Client: The target has a loop arginine that draws three acidic side chains from my starting minibinder. The protein is ribosomal protein S18-alanine N-acetyltransferase from Megasphaera.

The target sequence is: MSVTIRRAVLQDLPDIIAIEEASFSSPWSHQSLRAEFDNRVARYYVLEGDDGTVAAYADLWLIADEGQLANIAVHPSARGLGYGETLLRTAMEALFHDGCRSVFLEVRLSNAAAIALYEKLGYEKTAIRKGYYSQPVEDAYIMNCTKENYRWLSHLL

My 69-residue binder starts as: MELSKEEQEELYLLLLKLAKHIKRKLGGEKYKDIIEKIFKSMIEIVEEFLDDENDIEEFKRNAEKIFFR

Here is the predicted structure of the unmutated complex.
Amino acid sequence: MSVTIRRAVLQDLPDIIAIEEASFSSPWSHQSLRAEFDNRVARYYVLEGDDGTVAAYADLWLIADEGQLANIAVHPSARGLGYGETLLRTAMEALFHDGCRSVFLEVRLSNAAAIALYEKLGYEKTAIRKGYYSQPVEDAYIMNCTKENYRWLSHLL
Amino acid sequence: MELSKEEQEELYLLLLKLAKHIKRKLGGEKYKDIIEKIFKSMIEIVEEFLDDENDIEEFKRNAEKIFFR
Repeated sequence: MSVTIRRAVLQDLPDIIAIEEASFSSPWSHQSLRAEFDNRVARYYVLEGDDGTVAAYADLWLIADEGQLANIAVHPSARGLGYGETLLRTAMEALFHDGCRSVFLEVRLSNAAAIALYEKLGYEKTAIRKGYYSQPVEDAYIMNCTKENYRWLSHLL
Repeated sequence: MELSKEEQEELYLLLLKLAKHIKRKLGGEKYKDIIEKIFKSMIEIVEEFLDDENDIEEFKRNAEKIFFR
């Protein structure tokens, strides 16, 4: 089975909204998700399963030479298939080709699965920020992956 | 004291990068009031120095996402 990863187009917005609402207790508004298509720093990607269904999306920002993972979500019905890793690798590699030197993210301390994925890719924890998140209040790890630390799948195998 | 288009783009990106660094260092409830003051100051700067209203509105949305998401 093969998947397709591509830049999102506006026609993907209903699927992005559905994934966002299924994935987060405090989802972005429909207007905020729509506005990312016109955002100069944003790079939206979608992952299509082999049936053409959009199963995941990612939103990464490039601000000068610095990347940011703004959002990534896999539809709950599609989890456990490696889609999050495949999508994130594609998006980060595109940023690195666009002049990005490192990518930051923030993640709840409790999100062990995401932290494990990020560490697999070459992210390192650089700080803990107390009370960074709300609803519920929770600390965050600040993590960074430099282009040099990024663990290309071919180098791991 | 007009900024060129290139200087306006540089200001936009520098302020946004600064917002990210500030949020990473001072994010959370403890510094909420300081973050709001910084956000408002950044908005005043872009309203003063950027010519394109679409750029100003885009900056506002991005800074809001950074600071208050």

Consultant: That is the target's Arg40, paired with the binder's Glu9, Asp55 and Glu58. The binder's first helix also runs past the target's Ile63, Glu66 and Gln68, while its third covers the target's Trp61. Every structure and binding outcome here is a computer prediction, not a measurement.

Client: Are Glu9 to Gln and Glu58 to Tyr likely to make the binder stickier?

Consultant: No, likely far less sticky. Together they remove two salt bridges to the target's Arg40, and the model can no longer place the binder reliably. The lost charge is a plausible cause, though neither substitution is isolated.

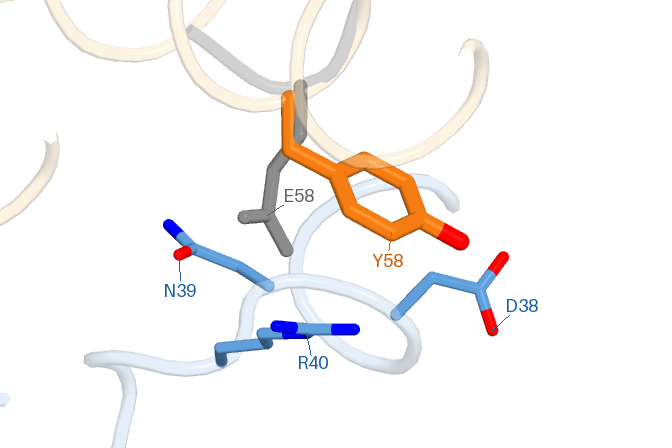
Glu58 to Tyr beside the target's Asp38, Asn39 and Arg40, with the old side chain gray, the new one orange and target residues blue. Only one of the repeated predictions is pictured each time, with dashes for its possible hydrogen bonds; the text counts only contacts that most of the models share.

Client: Judge Lys65 to Tyr with Arg69 to Leu: does binding drop?

Consultant: Yes, it is predicted to drop. Tyrosine still lies against the target's Trp28 and Trp61 and adds a hydrogen bond to its Ala70 backbone, but gives up lysine's salt bridge to its Glu36. Leucine, in the binder's tail, loses arginine's contact with Trp28. Either loss could contribute.

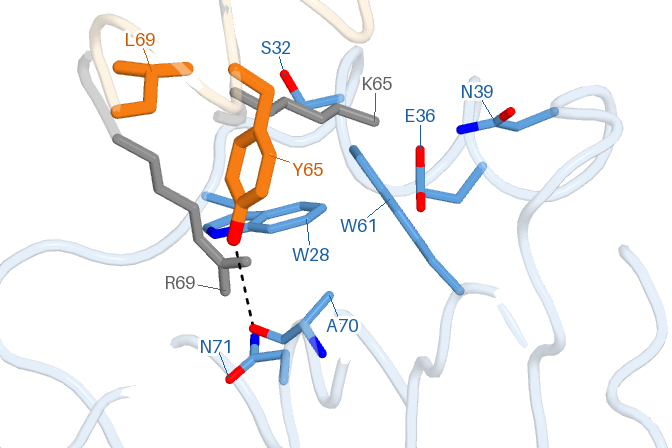
Lys65 to Tyr and Arg69 to Leu near the target's Trp28, Glu36, Trp61 and Ala70.

Client: How would you categorise Arg24 to Lys with Glu58 to Met?

Consultant: Strongly affinity-reducing in the prediction, with no dependable bound arrangement. The binder's Arg24 bridges the target's Glu66 and Glu106, hydrogen-bonds to Gln68 and rests on Phe104 and Ile142. Lysine keeps the charge but lacks the flat, many-donor tip that probably suits this network. Methionine also removes a charge facing the target's Arg40.

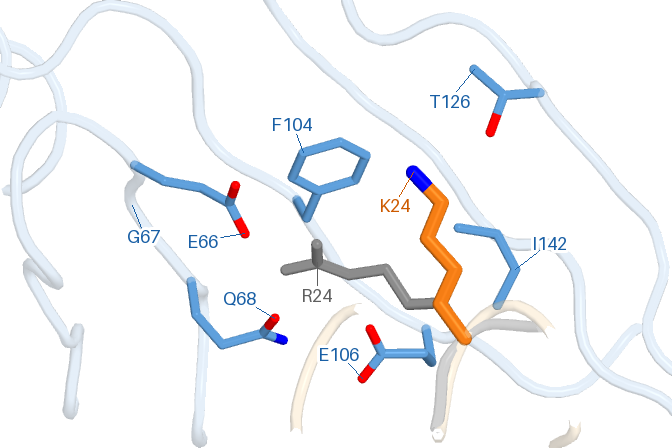
Arg24 to Lys, overlaid on the earlier design's pose, among the target's Glu66, Gln68, Phe104, Glu106 and Ile142.

Client: What are Tyr12 to Trp and Ile66 to Leu likely to do to binding?

Consultant: Likely diminish it. Tryptophan reaches the target's Val41 as well as Arg40, and leucine stays on its Trp61. However, the binder's Glu9 loses its salt bridge, and its Lys20 switches from the target's Gln68 and Glu106 to Glu66 and Gly67. The new shapes may disturb how the helices sit.

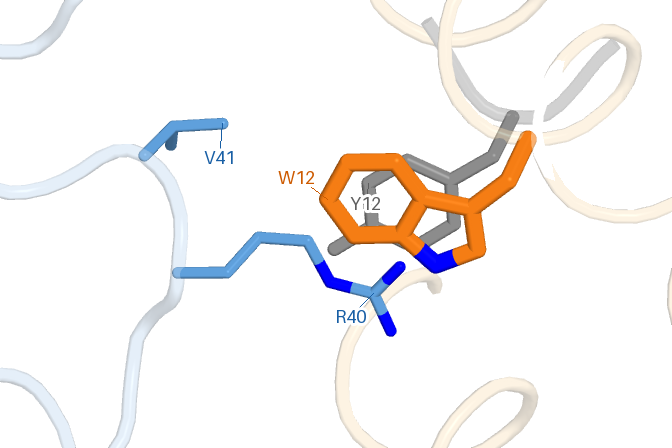
Tyr12 to Trp beside the target's Arg40 and Val41.

Client: Would His21 to Leu with Lys65 to Leu make it stickier?

Consultant: No, likely about unchanged. Position 21 loses its hydrogen bond to the target's Glu66. Leucine at 65 gives up the bridge to the target's Glu36 but still covers Trp28 and Trp61. Neither polar link looks essential here.

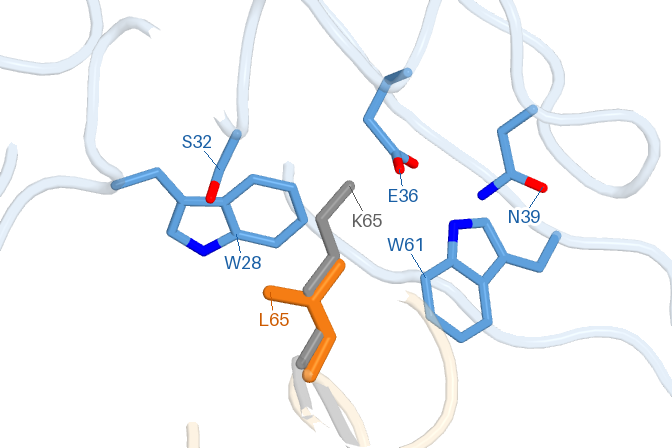
Lys65 to Leu near the target's Trp28, Glu36 and Trp61.

Client: Does binding drop with Glu58 to Asn and Arg69 to Gln?

Consultant: Yes, it drops in the model. Glutamate engages both the side chain and backbone of the target's Arg40, whereas the shorter, neutral asparagine only grazes that loop. Glutamine also lets go of the target's Trp28, so both may cost something.

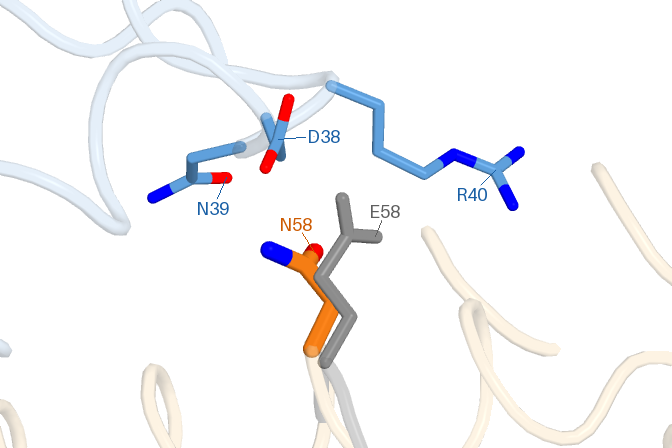
Glu58 to Asn beside the target's Asp38, Asn39 and Arg40.

Client: Which category fits Tyr12 to Phe with Lys20 to Leu?

Consultant: Affinity-enhancing, as predicted, and this design becomes the current lead. Phenylalanine leans on the target's Arg40 as tyrosine does. Leucine gives up lysine's polar links to the target's Gln68 and Glu106 yet stays against Gln68, and the binder's Leu13 now meets the target's Ile63. A nonpolar side chain may suit this partly hydrophobic strand surface, though the credit belongs to the pair.

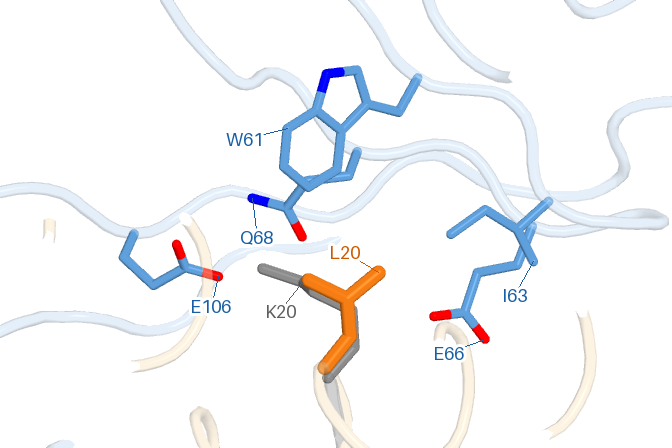
Lys20 to Leu among the target's Trp61, Ile63, Gln68 and Glu106.

Client: On that lead, what are Glu9 to Lys and Arg69 to Tyr likely to do?

Consultant: Likely next to nothing. Lysine abandons the salt bridge to the target's Arg40, suggesting that Glu9 is dispensable. Tyrosine loses arginine's hydrogen bond to the target's Asn71 but preserves the contact with Trp28.

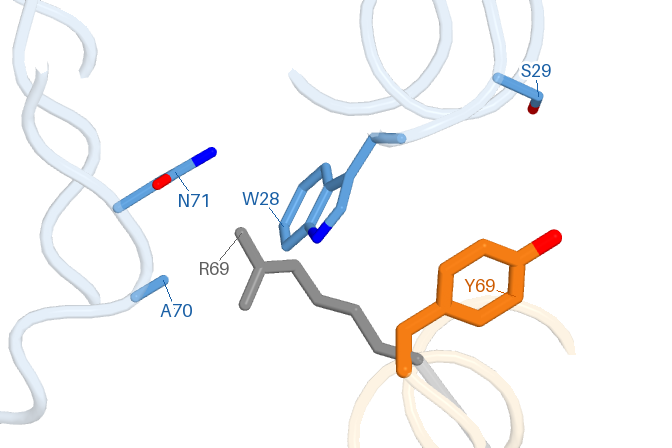
Arg69 to Tyr near the target's Trp28 and Asn71.

Client: Are Lys25 to Ala and Ile34 to Leu likely to make it stickier?

Consultant: Yes, likely stickier, and both join the current lead. Lysine puts a positive charge close to the target's Arg129; alanine removes it, and a backbone hydrogen bond forms there. The binder's His21 also settles against the target's Phe104. Relieved repulsion is a reasonable explanation, but position 34, on the second helix, could help indirectly despite having no lasting target contact.

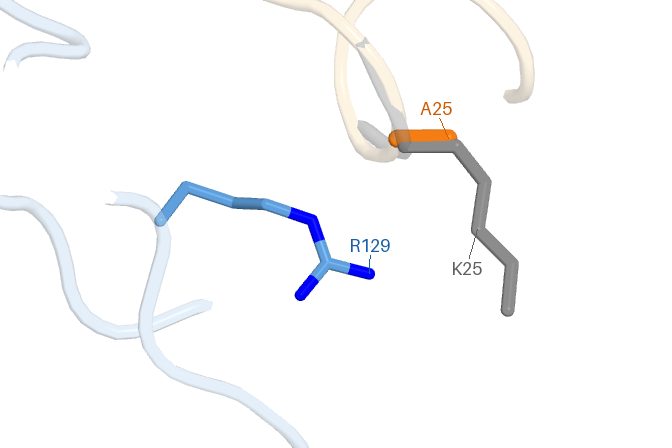
Lys25 to Ala beside the target's Arg129.

Client: Judge Phe12 to Glu with Glu58 to Trp: does binding drop?

Consultant: Yes, a drop is expected. The new Glu12 pairs with the target's Arg40, but positions 58 and 9 both lose their salt bridges to it. Tryptophan lies over the target's Arg40 and Val41 and hydrogen-bonds to Asn39. Relocating the acid apparently does not replace the original arrangement.

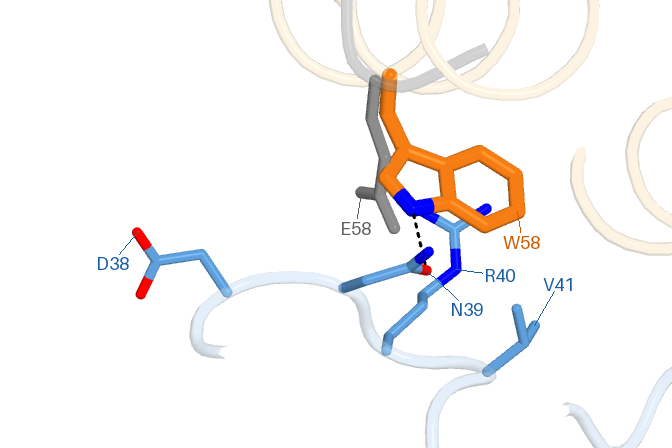
Glu58 to Trp beside the target's Asn39, Arg40 and Val41.

Client: How would you categorise Glu9 to Gln with Ala25 to His?

Consultant: Affinity-reducing, by prediction. Glutamine keeps a hydrogen bond to the target's Arg40. Histidine merely brushes the target's Arg129, without alanine's backbone bond, and the binder's His21 leaves Phe104. Since position 9 tolerates lysine, bulk at 25 is the likelier cause.

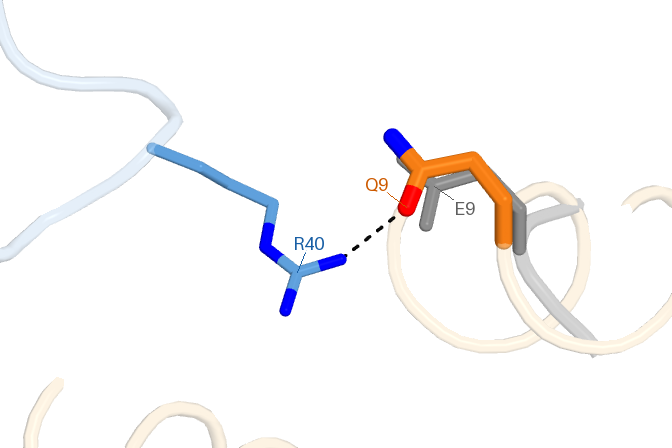
Glu9 to Gln beside the target's Arg40.

Client: What are Leu20 to Asp and Lys65 to Met likely to do?

Consultant: Likely diminish binding. Aspartate hardly reaches the target's Trp61 and Gln68, where leucine sits, and the binder's Arg24 loses its bridge to Glu106. Methionine stays on Trp61 without a bridge to the target's Glu36. Leucine at 65 is tolerated earlier, so I suspect the short acid, placed near an already acidic patch.

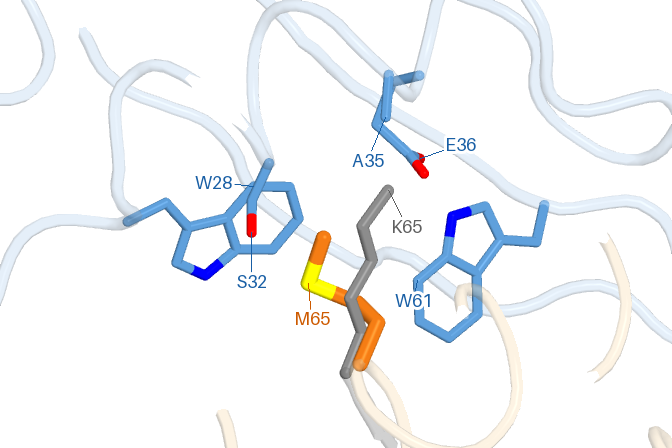
Lys65 to Met near the target's Trp28, Ser32, Glu36 and Trp61.

Client: Would Glu9 to Arg with Phe12 to Ser make it stickier?

Consultant: No, likely much the same. Arginine lies against the target's Arg40 despite their like charges, and serine loses the ring's contact with it. The contacts do not explain why this costs so little.

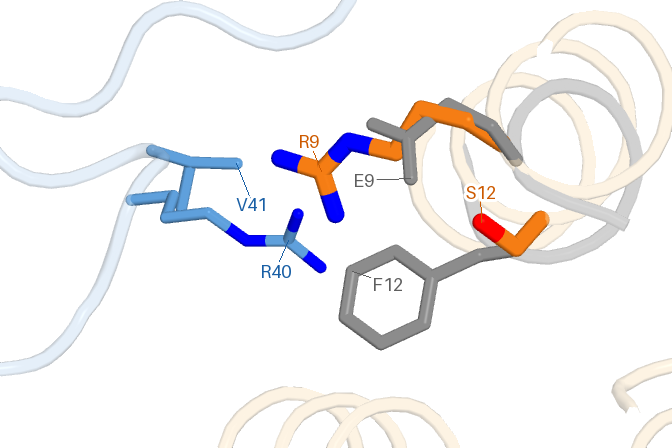
Glu9 to Arg and Phe12 to Ser beside the target's Arg40 and Val41.

Client: Does binding drop with Lys17 to Arg and Arg24 to Gln?

Consultant: Yes, computed binding drops. Arginine at 17 keeps the salt bridge to the target's Asp65 and adds one to Glu66. Glutamine at 24 hydrogen-bonds to the target's Gln68 and Glu106, but loses both salt bridges and the contact with Phe104 and Ile142. That loss probably outweighs the new bridge.

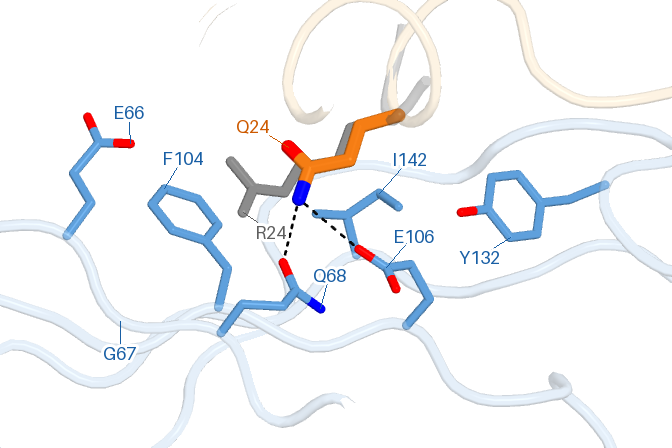
Arg24 to Gln among the target's Glu66, Gln68, Phe104, Glu106 and Ile142.

Client: Which category fits Leu13 to Gln with Asp55 to Leu?

Consultant: Predicted to be affinity-reducing. Glutamine trades hydrophobic contact with the target's Ile63 for a hydrogen bond to its Ala64 backbone. Leucine at 55 touches the target's Arg40 but cannot pair with its charge. Each may leave a surface with a less suitable partner.

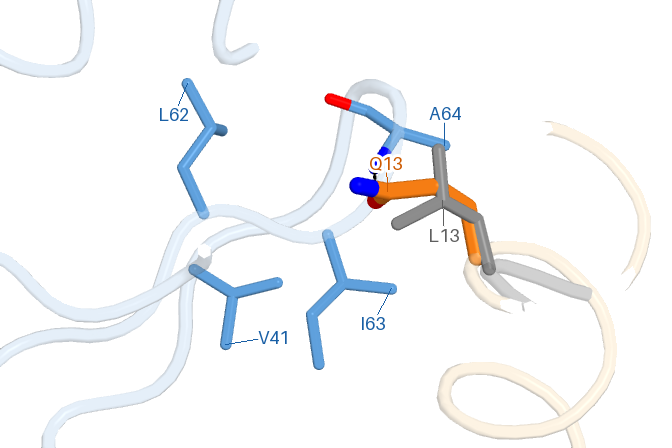
Leu13 to Gln near the target's Ile63 and Ala64.

Client: What are Asp55 to Ser and Arg69 to His likely to do?

Consultant: Likely very little. Serine replaces the salt bridge to the target's Arg40 with a hydrogen bond, so a polar group may suffice there. Histidine loses arginine's bond to the target's Ser32, but both rests on Trp28 and hydrogen-bonds to it.

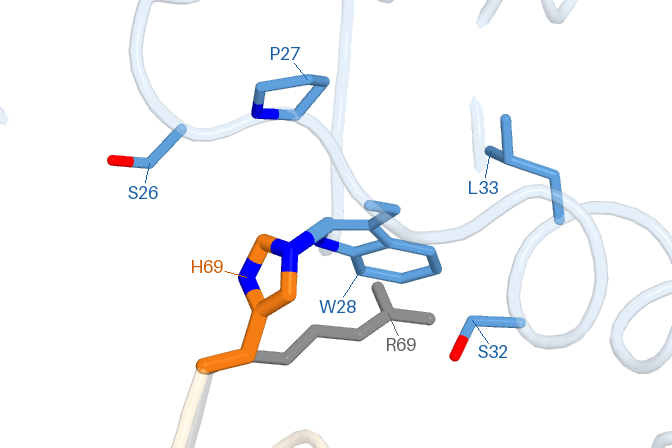
Arg69 to His near the target's Trp28 and Ser32.

Client: Are Glu58 to Tyr and Lys65 to Gln likely to make it stickier?

Consultant: No, likely less sticky. Tyrosine lies against the target's Asp38 and Arg40 without glutamate's salt bridge or backbone bond. Glutamine stays on the target's Trp61 but loses the bridge to Glu36. Every design replacing Glu58 fares worse, which implicates it, although it never changes alone.

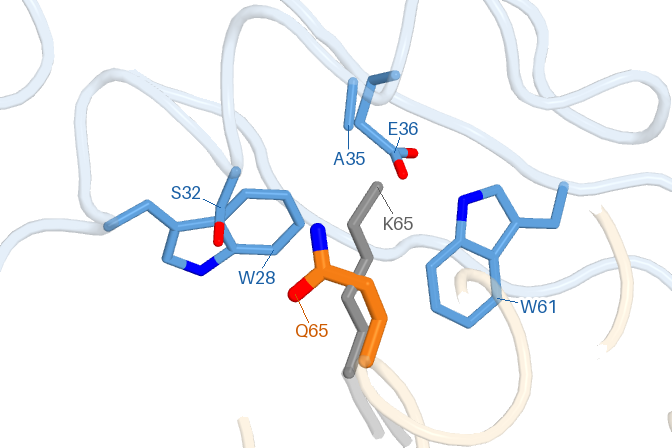
Lys65 to Gln near the target's Trp28, Glu36 and Trp61.

Client: Which design comes out best overall?

Consultant: The current lead, carrying Tyr12 to Phe, Lys20 to Leu, Lys25 to Ala and Ile34 to Leu. It is predicted to bind far better than the start, with a confidently modelled interface.

Its sequence is: MELSKEEQEELFLLLLKLALHIKRALGGEKYKDLIEKIFKSMIEIVEEFLDDENDIEEFKRNAEKIFFR

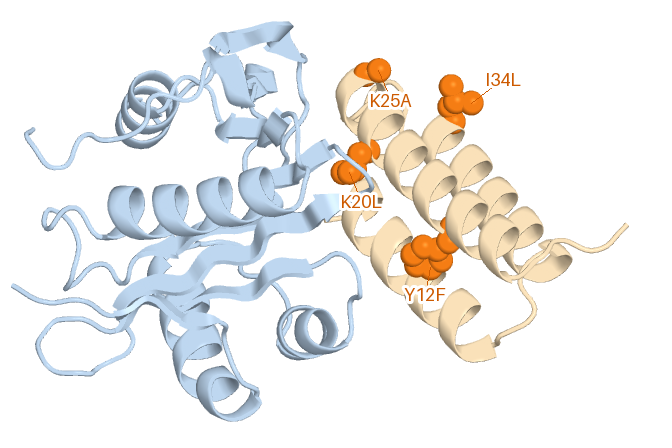
The final complex, with the target pale blue, the binder pale orange and side chains that differ from the start as orange spheres.

Client: So what does this target want from a binder?

Consultant: Bearing in mind that the substitutions come in pairs, the predictions favor two charged anchors: the binder's Glu58 at the target's Arg40, and its Arg24 between the target's Glu66 and Glu106. They favor leucines at binder positions 13 and 20 over the target's Ile63, Trp61 and Gln68, and a small, neutral residue at 25 beside its Arg129.

Binder positions 9 and 12 are more forgiving, though the design with tryptophan at 12 fares worse. Position 55 appears to want a hydrogen-bonding partner for the target's Arg40, position 65 lysine or leucine against its Trp61, and position 69 something that stays on its Trp28. The predictions argue against replacing either anchor, an acid at 20, and bulk or positive charge at 25.